# Mutating a minibinder against an ArpU family regulator

The target is an ArpU family phage transcriptional regulator from Paenibacillus.

Target sequence: MLLEAHVEVKDGDRHRVKQLLKAYPSMKAVVDISVWDHRVDQNAEYAGKCKAIERALEALPYEGKEILTRCFFEQKKDKYIYEFVLKIPKSTYDVYKSRAIHTMSSILKAANLI

Starting binder sequence: SSGLTREEIKAKIASEQRMLAAAQAREARLRAAIARKSKKGEPTEKLKIYLNVVAGVAEGLTEKIGELEEELRQ

Computed backbone of the complex, before any changes:
């Protein structure tokens, strides 16, 4: 059986990825705290998810990784990112953001995380 | 909120080991798929990305299971 690359991405998948990315800072905080002595039920699951998200982000082009990090991890507004961080036109930013979310959806769905 | 008993730690380890086994099985399937495509000279880049991500899941689980196993030894 081939685990071939043609992962169809639907609107529900994009939504789940956005929610997962928004949750990453909280999951990461739990994982980082639990290094000391902790017993949070979701610790191992969060550790796996965080590493997977980090590795998936590294598969993106620079601009995609930057957009998703600023937008979802740091909760920066779109205009701040395209105007001051990347210094690109809004239309280019919208394309890069959409591609980044689509690529993340493909990767995380293929890895069974969404 | 209280600490886990030894039996609770063992049950948690067992549960996390099952999640780890599922991730490792997926890694094995991806490695086999990559090997097959490589022999045919077909592209493997996407499959290698998927493998790297699933390996991250397994790594996270392994680290936390190790912490629980160390707690049991004390």
């Amino acid at each position: 059986m081939l685990l071939e690359a043609h992962v169809e991405v639907k609107d529900g998948d994009r939504h789940r990825v956005k929610q997962l990315l928004k949750a990453y800072p909280s999951m990461k905080a739990v994982v980082d705290i639990s290094v000391w002595d902790h017993r949070v039920d979701q610790n191992a699951e969060y550790a796996g998810k965080c590493k997977a998200i980090e590795r998936a982000l590294e598969a993106l082009p620079y601009e995609g990784k930057e957009i998703l990090t600023r937008c979802f991890f740091e909760q920066k507004k779109d205009k701040y990112i395209y105007e001051f961080v990347l210094k690109i036109p809004k239309s280019t930013y919208d394309v890069y953001k959409s591609r980044a979310i689509h690529t993340m959806s493909s990767i995380l769905k293929a890895a069974n995380l969404i | 909120s209280s600490g886990l008993t030894r039996e609770e730690i063992k049950a948690k380890i067992a549960s996390e080991q099952r999640m780890l086994a599922a991730a490792q099985a997926r890694e094995a399937r991806l490695r086999a798929a990559i090997a097959r495509k490589s022999k045919k000279g077909e592209p493997t880049e996407k499959l290698k990305i998927y493998l790297n991500v699933v390996a991250g899941v397994a790594e996270g689980l392994t680290e936390k299971i190790g912490e629980l196993e160390e707690e049991l030894r004390q």

All structures and outcomes here are computed predictions rather than measurements, and real binding may differ.

1. The first candidate makes Arg26→Ile and Lys46→Met in the binder. Arg26 hydrogen-bonds to the target's Ala110 backbone and rests on its Ala111, while Lys46 touches target Ala5. The pair is predicted to weaken binding sharply and is dropped. No reliable complex emerges; the missing arginine bond may contribute, but the two effects cannot be separated.

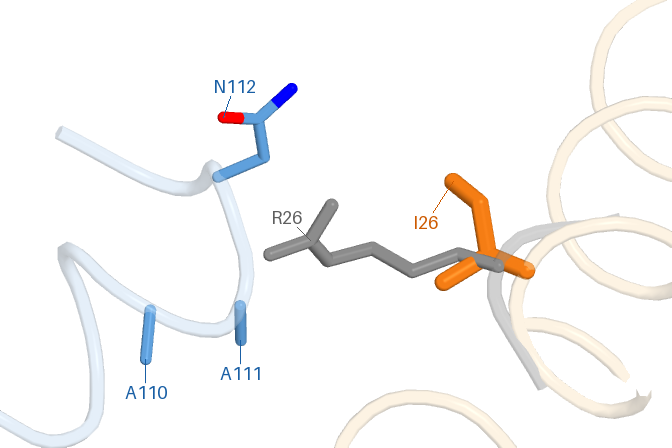
Arg26→Ile overlaid on the earlier pose, with the old side chain gray, the new one orange, and target Ala110, Ala111 and Asn112 blue. These views use one predicted model apiece and draw its polar contacts as dashes; only those that persist from model to model count as bonds in the text.

2. Lys64→Ile replaces a second-helix lysine that hydrogen-bonds to target Ser34 and lies against target Asn43, Ala44 and Ala47. This is predicted to diminish binding, so the starting design stays. Isoleucine keeps the packing and adds target Gln42, which apparently does not repay the lost hydrogen bond.

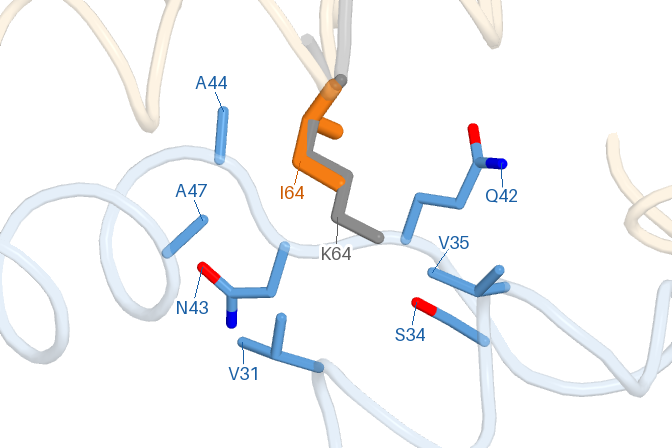
Lys64→Ile among target Ser34, Gln42, Asn43, Ala44 and Ala47.

3. Gly3→Asp, in the opening loop, and Ala55→Tyr, in the second helix, enlarge residues that graze target Arg39 and Arg55, respectively. Binding is predicted to weaken greatly, and neither is kept. The binder's placement becomes uncertain, perhaps through crowding by the ring or lost loop flexibility.

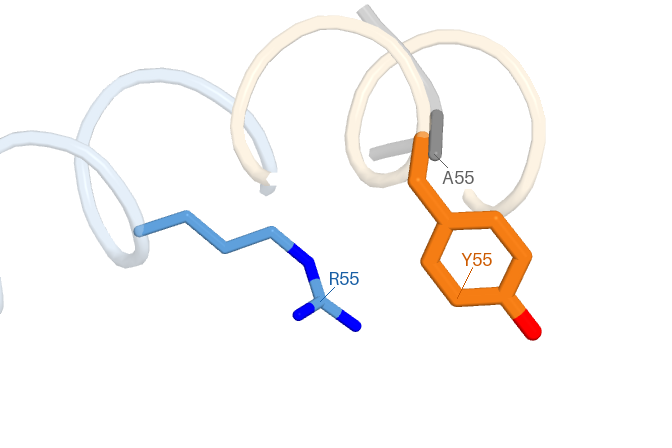
Ala55→Tyr beside target Arg55.

4. Val53→Ala now accompanies Lys64→Ile. Val53 sits against target Ala52, Arg55, Ala56 and Ile107, and Lys64 bonds to target Ser34. Together they are predicted to strengthen binding, making this the best design so far. Ile64 packs as in candidate 2, Ala53 only skims the target, and binder Arg26 and Tyr50 lose their respective contacts with target Ala110 and Ala5. Since Ile64 alone is unfavorable, the gain points to Ala53, whose smaller size may let the helix seat better.

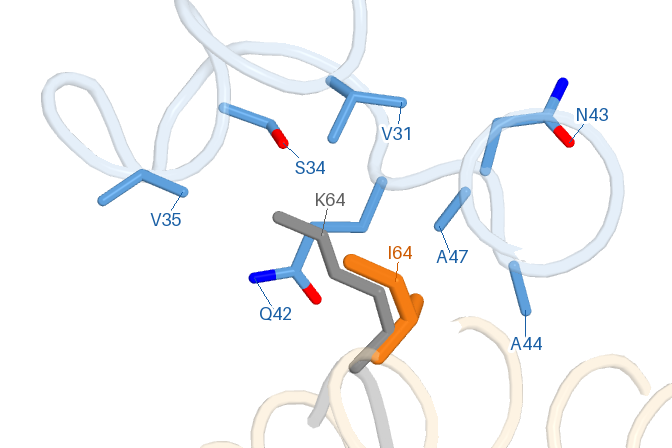
Lys64→Ile with target Ser34, Gln42, Asn43, Ala44 and Ala47 around it.

5. Glu71→Asp shortens a residue near the second helix's end that brushes target Gln42. The mutation is predicted to boost binding and is carried forward. Asp71 hydrogen-bonds to target His38 and Gln42, although binder Glu67 gives up its bond to that glutamine. The shorter side chain probably positions the same charge better, with less flexibility to lose.

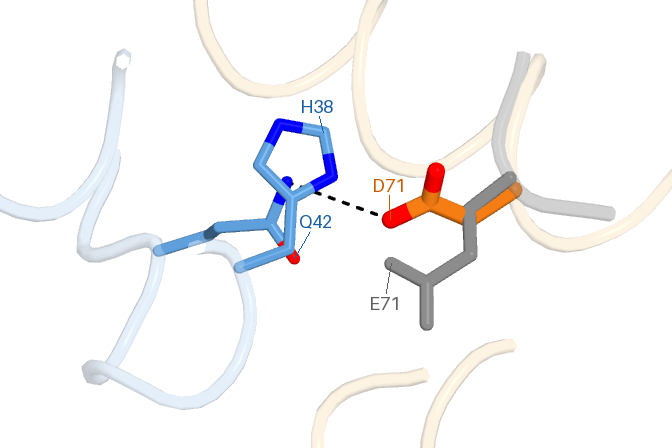
Glu71→Asp next to target His38 and Gln42.

6. Met19→His and Val54→Ile alter one residue in each helix, lying against target Glu45 and Ala111, respectively. Predicted binding is much diminished, and both are discarded. Ile54 still meets Ala111, but His19 finds no lasting partner, and binder Lys12 and Glu16 lose their polar links to target Asp41, Gln42 and Ala44. Methionine may help hold the first helix down, though the bulkier isoleucine could also shift it.

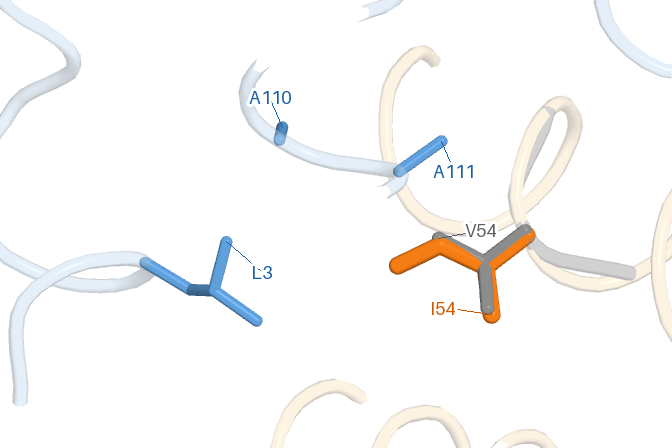
Val54→Ile near target Leu3, Ala110 and Ala111.

7. Glu59→Tyr and Ile64→Tyr put aromatic rings on the second helix. Glu59 forms salt bridges with target Lys51 and Arg55, and Ile64 covers target Gln42, Asn43, Ala44 and Ala47. The candidate is predicted to weaken binding severely and is set aside. It has no dependable docking; plausibly the basic pair misses its acid, or the rings are too large.

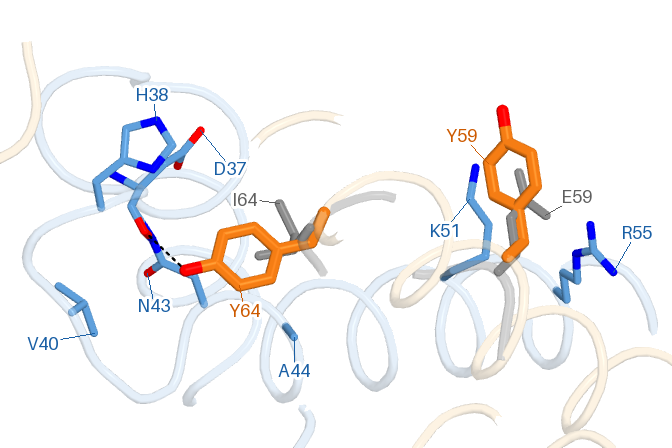
Ile64→Tyr and Glu59→Tyr with target Asn43, Ala44, Lys51 and Arg55.

8. Tyr50→Leu comes with Asn52→Ser. Tyr50 lies across target Val7, Ser106, Ile107 and Ala110 and hydrogen-bonds to the serine, while Asn52 holds target Arg55 through both backbone and side chain. These mutations are predicted to diminish binding greatly and are dropped. The complex is poorly defined, but leucine lacks the ring and hydroxyl, and serine may be too short to reach the arginine.

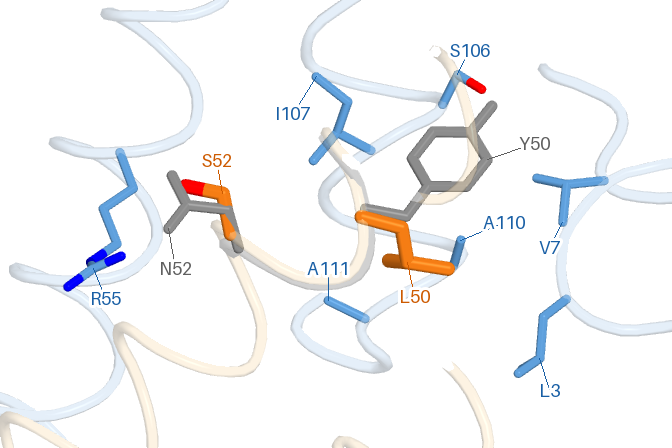
Tyr50→Leu and Asn52→Ser with target Val7, Arg55, Ser106 and Ile107.

9. Gly56→Asp and Gly60→Arg add side chains on successive turns of the second helix. Both glycines lightly touch target Gly48 and Lys51, with Gly56 also near target Ala52 and Arg55. Much weaker binding is predicted, so the glycines stay. No convincing arrangement is found, and the likely reason is that the helices approach too closely to admit these side chains.

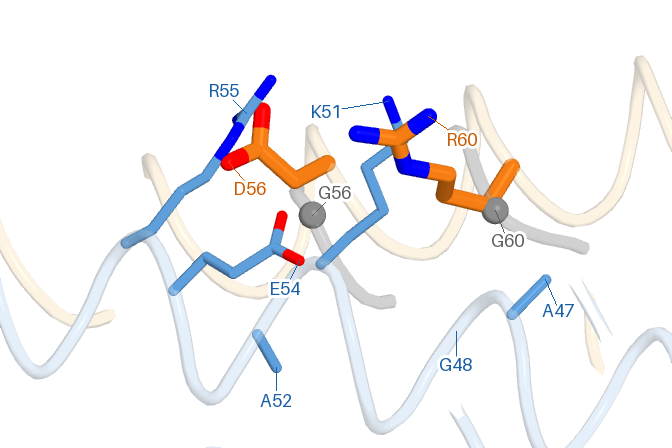
Gly60→Arg and Gly56→Asp overlaid on the earlier pose, by target Ala47, Gly48, Lys51, Ala52 and Arg55.

10. Lys12→Tyr changes a first-helix residue that forms a salt bridge with target Asp41 and bonds to the target's Gln42 backbone. On its own it is predicted to weaken binding markedly, and lysine is retained. The binder no longer settles into a clear position, suggesting that this polar target loop accommodates a bulky, uncharged ring poorly.

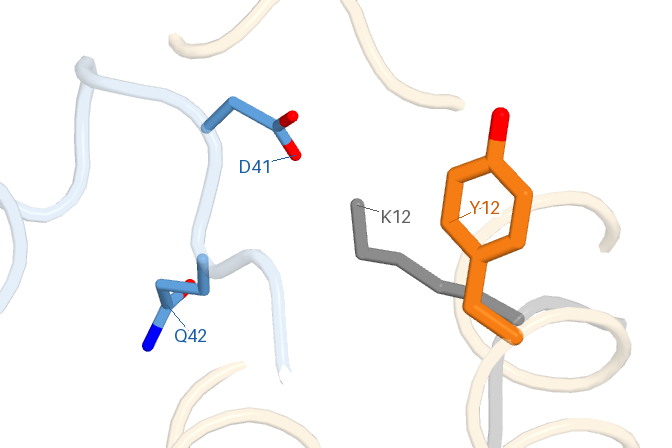
Lys12→Tyr superimposed on the earlier pose, beside target Asp41 and Gln42.

11. Ala11→Ser is paired with Asp71→Glu. Ala11 has no persistent contact, whereas Asp71 bonds to target His38 and Gln42. Binding is predicted to diminish steeply, and the pair is rejected. Neither new residue engages the target steadily, and binder Glu16 loses its bond to target Ala44. This fits the preference for aspartate in candidate 5, although serine may also destabilize the first helix.

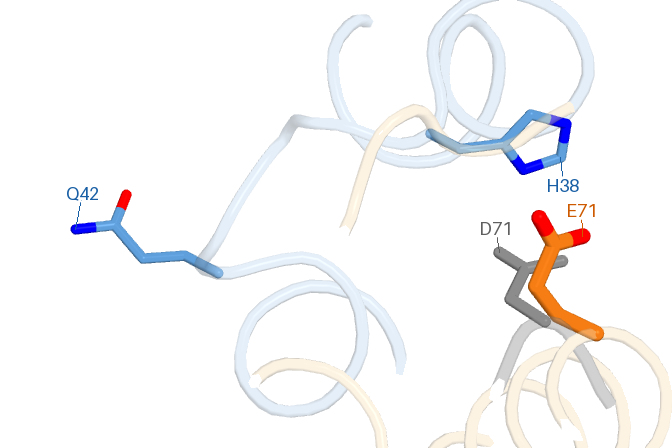
Asp71→Glu near target His38 and Gln42.

12. Glu16→Asp and Leu61→Val trim residues that converge on target Ala44 from different helices, with Glu16 also bonding to its backbone. The combination is predicted to strengthen binding and becomes the best design so far. Both still touch Ala44, now joined by binder Met19, and binder Leu68 reaches target His38. The backbone bond goes, as do Lys12's salt bridge and the contacts of binder Lys12 and Ile64 with target Gln42. Snugger packing may outweigh those losses, but neither mutation can be credited alone.

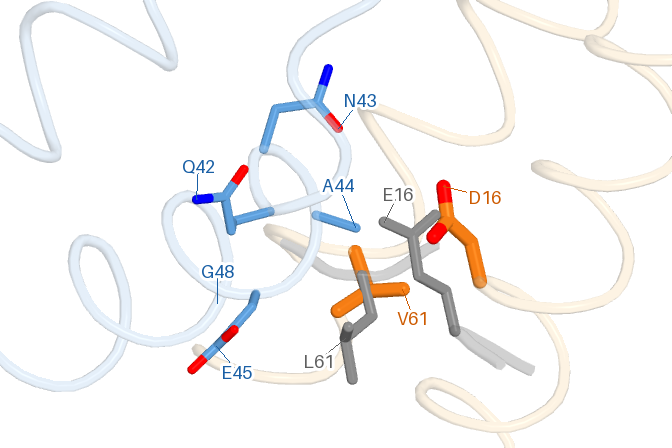
Glu16→Asp and Leu61→Val around target Asn43, Ala44 and Glu45.

13. Gly56→Tyr places a ring where glycine skims target Gly48, Lys51, Ala52 and Arg55. This is predicted to diminish binding drastically and is not adopted. No trustworthy complex results. With nothing else changed, position 56 is responsible, most likely for lack of room.

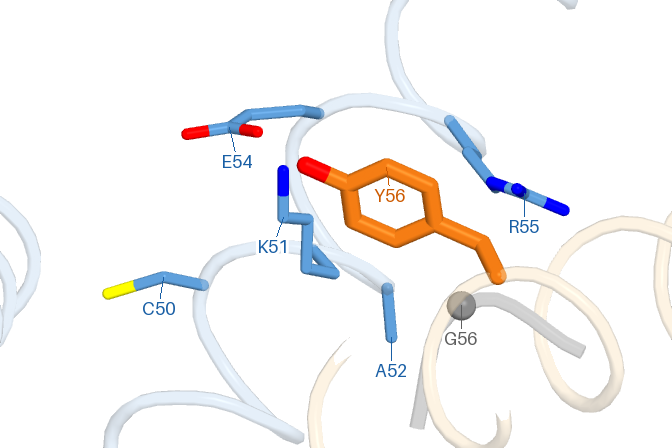
Gly56→Tyr laid over the earlier pose, with target Lys51, Ala52 and Arg55.

14. Arg29→Met changes a first-helix residue without a stable target partner, and Gly56→Trp replaces the glycine facing target Lys51 and Ala52. Predicted binding weakens greatly, and both are left behind. The binding mode is unresolved; given candidate 13, tryptophan's bulk is the likelier cause.

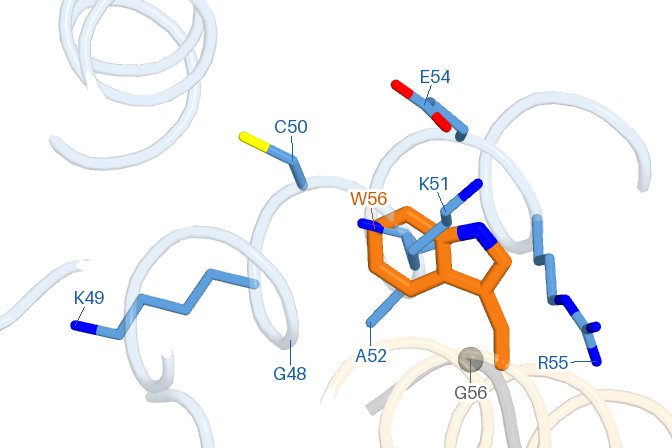
Gly56→Trp overlaid on the earlier pose, among target Gly48, Lys51, Ala52 and Arg55.

15. Lys12→Thr is tried with Val57→Ile. Lys12 now hydrogen-bonds to the target's Asp41 backbone and Asn43, while Val57 rests on target Gly48 and Leu113. Binding is predicted to stay about the same, so the best design so far stands. Thr12 bonds to the target's Val40 backbone, and Ile57 adds target Ala52 and Ala111. Binder Asp71 gains a salt bridge to target Arg39, but binder Leu68 leaves target His38, so gains and losses seem to cancel.

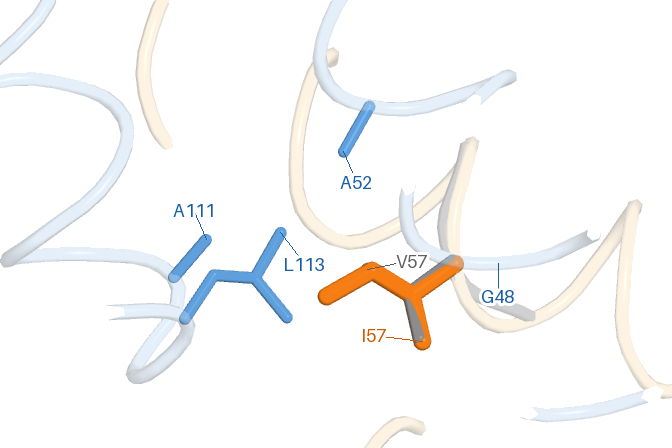
Val57→Ile amid target Gly48, Ala52, Ala111 and Leu113.

16. Lys12→Tyr and Asn52→Glu replace the lysine bonded to target Asp41 and Asn43 and the asparagine bonded to target Arg55. They are predicted to weaken binding substantially and are dropped. No clear docking survives. Glutamate could in principle pair with the arginine, but Tyr12, already unfavorable alone, obscures its effect.

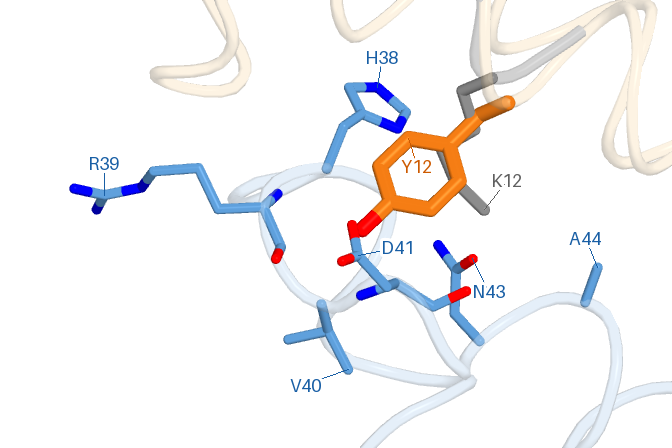
Lys12→Tyr superimposed on the earlier pose, near target Val40, Asp41 and Asn43.

17. Leu47→Asp and Gly56→Leu both fall in the second helix, where Leu47 brushes target Leu3 and Glu4, and Gly56 faces target Lys51 and Ala52. The prediction is for greatly diminished binding, and neither is retained. The placement is unreliable. Leucine probably crowds position 56, and aspartate may also be repelled by target Glu4.

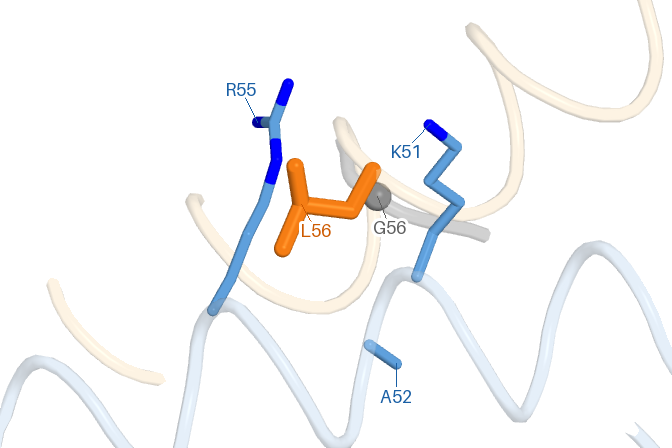
Gly56→Leu laid over the earlier pose, beside target Lys51, Ala52 and Arg55.

18. Arg26→Gln and Leu68→Ser act far apart, with Arg26 lying on target Ala111 and Asn112 and Leu68 on target His38. Predicted binding is essentially unchanged, and the pair is not carried forward. Gln26 hydrogen-bonds to the target's Ala110 backbone, perhaps offsetting the absence of any lasting contact from Ser68.

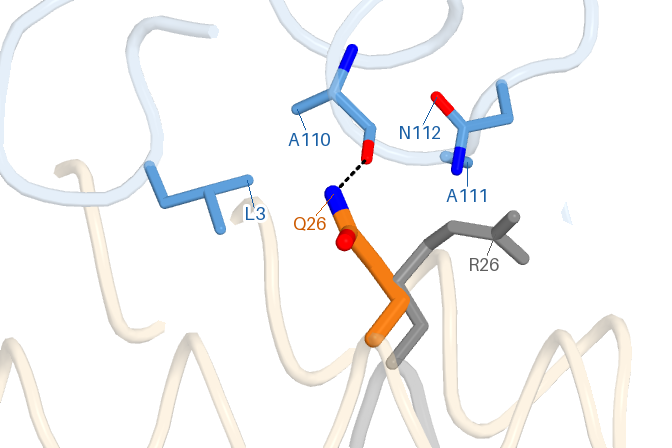
Arg26→Gln with target Leu3, Ala110, Ala111 and Asn112.

19. Glu59→Ile and Ile64→Glu swap the acid paired with target Lys51 and Arg55 and the hydrophobic residue covering target Asn43, Ala44 and Ala47. The exchange is predicted to weaken binding heavily and is discarded. The geometry is uncertain, but isoleucine cannot form salt bridges, and a carboxylate probably sits poorly against alanines.

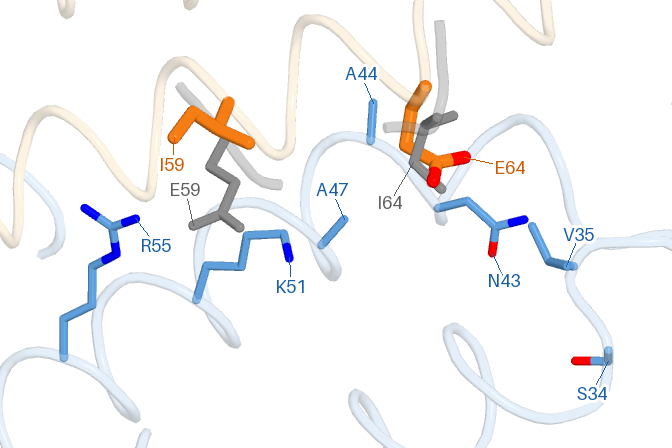
Ile64→Glu and Glu59→Ile with target Asn43, Ala44, Ala47, Lys51 and Arg55.

The best design overall is candidate 12, which carries Glu16→Asp, Val53→Ala, Leu61→Val, Lys64→Ile and Glu71→Asp. It is predicted to bind far more strongly than the starting design, with a confidently modelled interface.

Final binder sequence: SSGLTREEIKAKIASDQRMLAAAQAREARLRAAIARKSKKGEPTEKLKIYLNAVAGVAEGVTEIIGELEEDLRQ

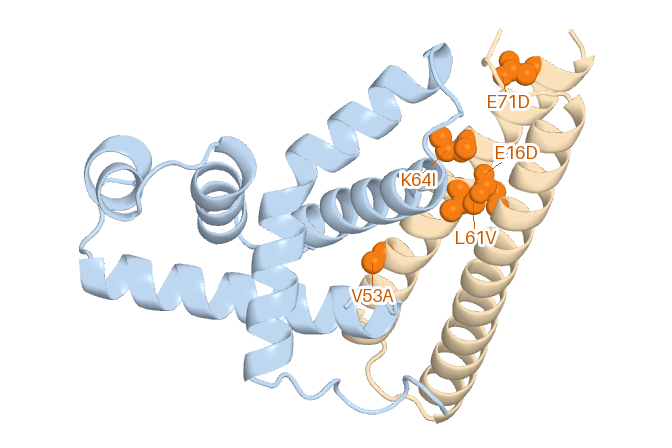
The whole final complex, with the target pale blue, the binder pale orange and the side chains that differ from the start as orange spheres.

Against this target, the predictions favor a binder whose second helix stays small where it meets target Gly48 and Ala52. That means alanine at 53 and glycine at 56, and perhaps at 60, which is never changed alone. Around target Ala44 they favor compact Asp16 and Val61 together, flanked by Met19 and Ile64. Binder Ile49, Tyr50, Val54 and Val57 supply hydrophobic cover for the target's Ile107, Ala110, Ala111 and Leu113.

The favored polar contacts surround this packing. Binder Glu59 and Glu63 meet target Lys51, binder Asn52 and Glu59 hold target Arg55, and a short acid at 71 reaches target His38. Position 12 appears to suit a modest or slender hydrogen-bond donor, such as threonine or lysine, while 26, 57 and 68 tolerate some change in the pairs tried.

The clearest things to avoid are bulk at 56 and tyrosine at 12. Replacing Met19, Tyr50, Asn52 or Glu59 also accompanies large predicted losses, although that evidence comes only from paired mutations.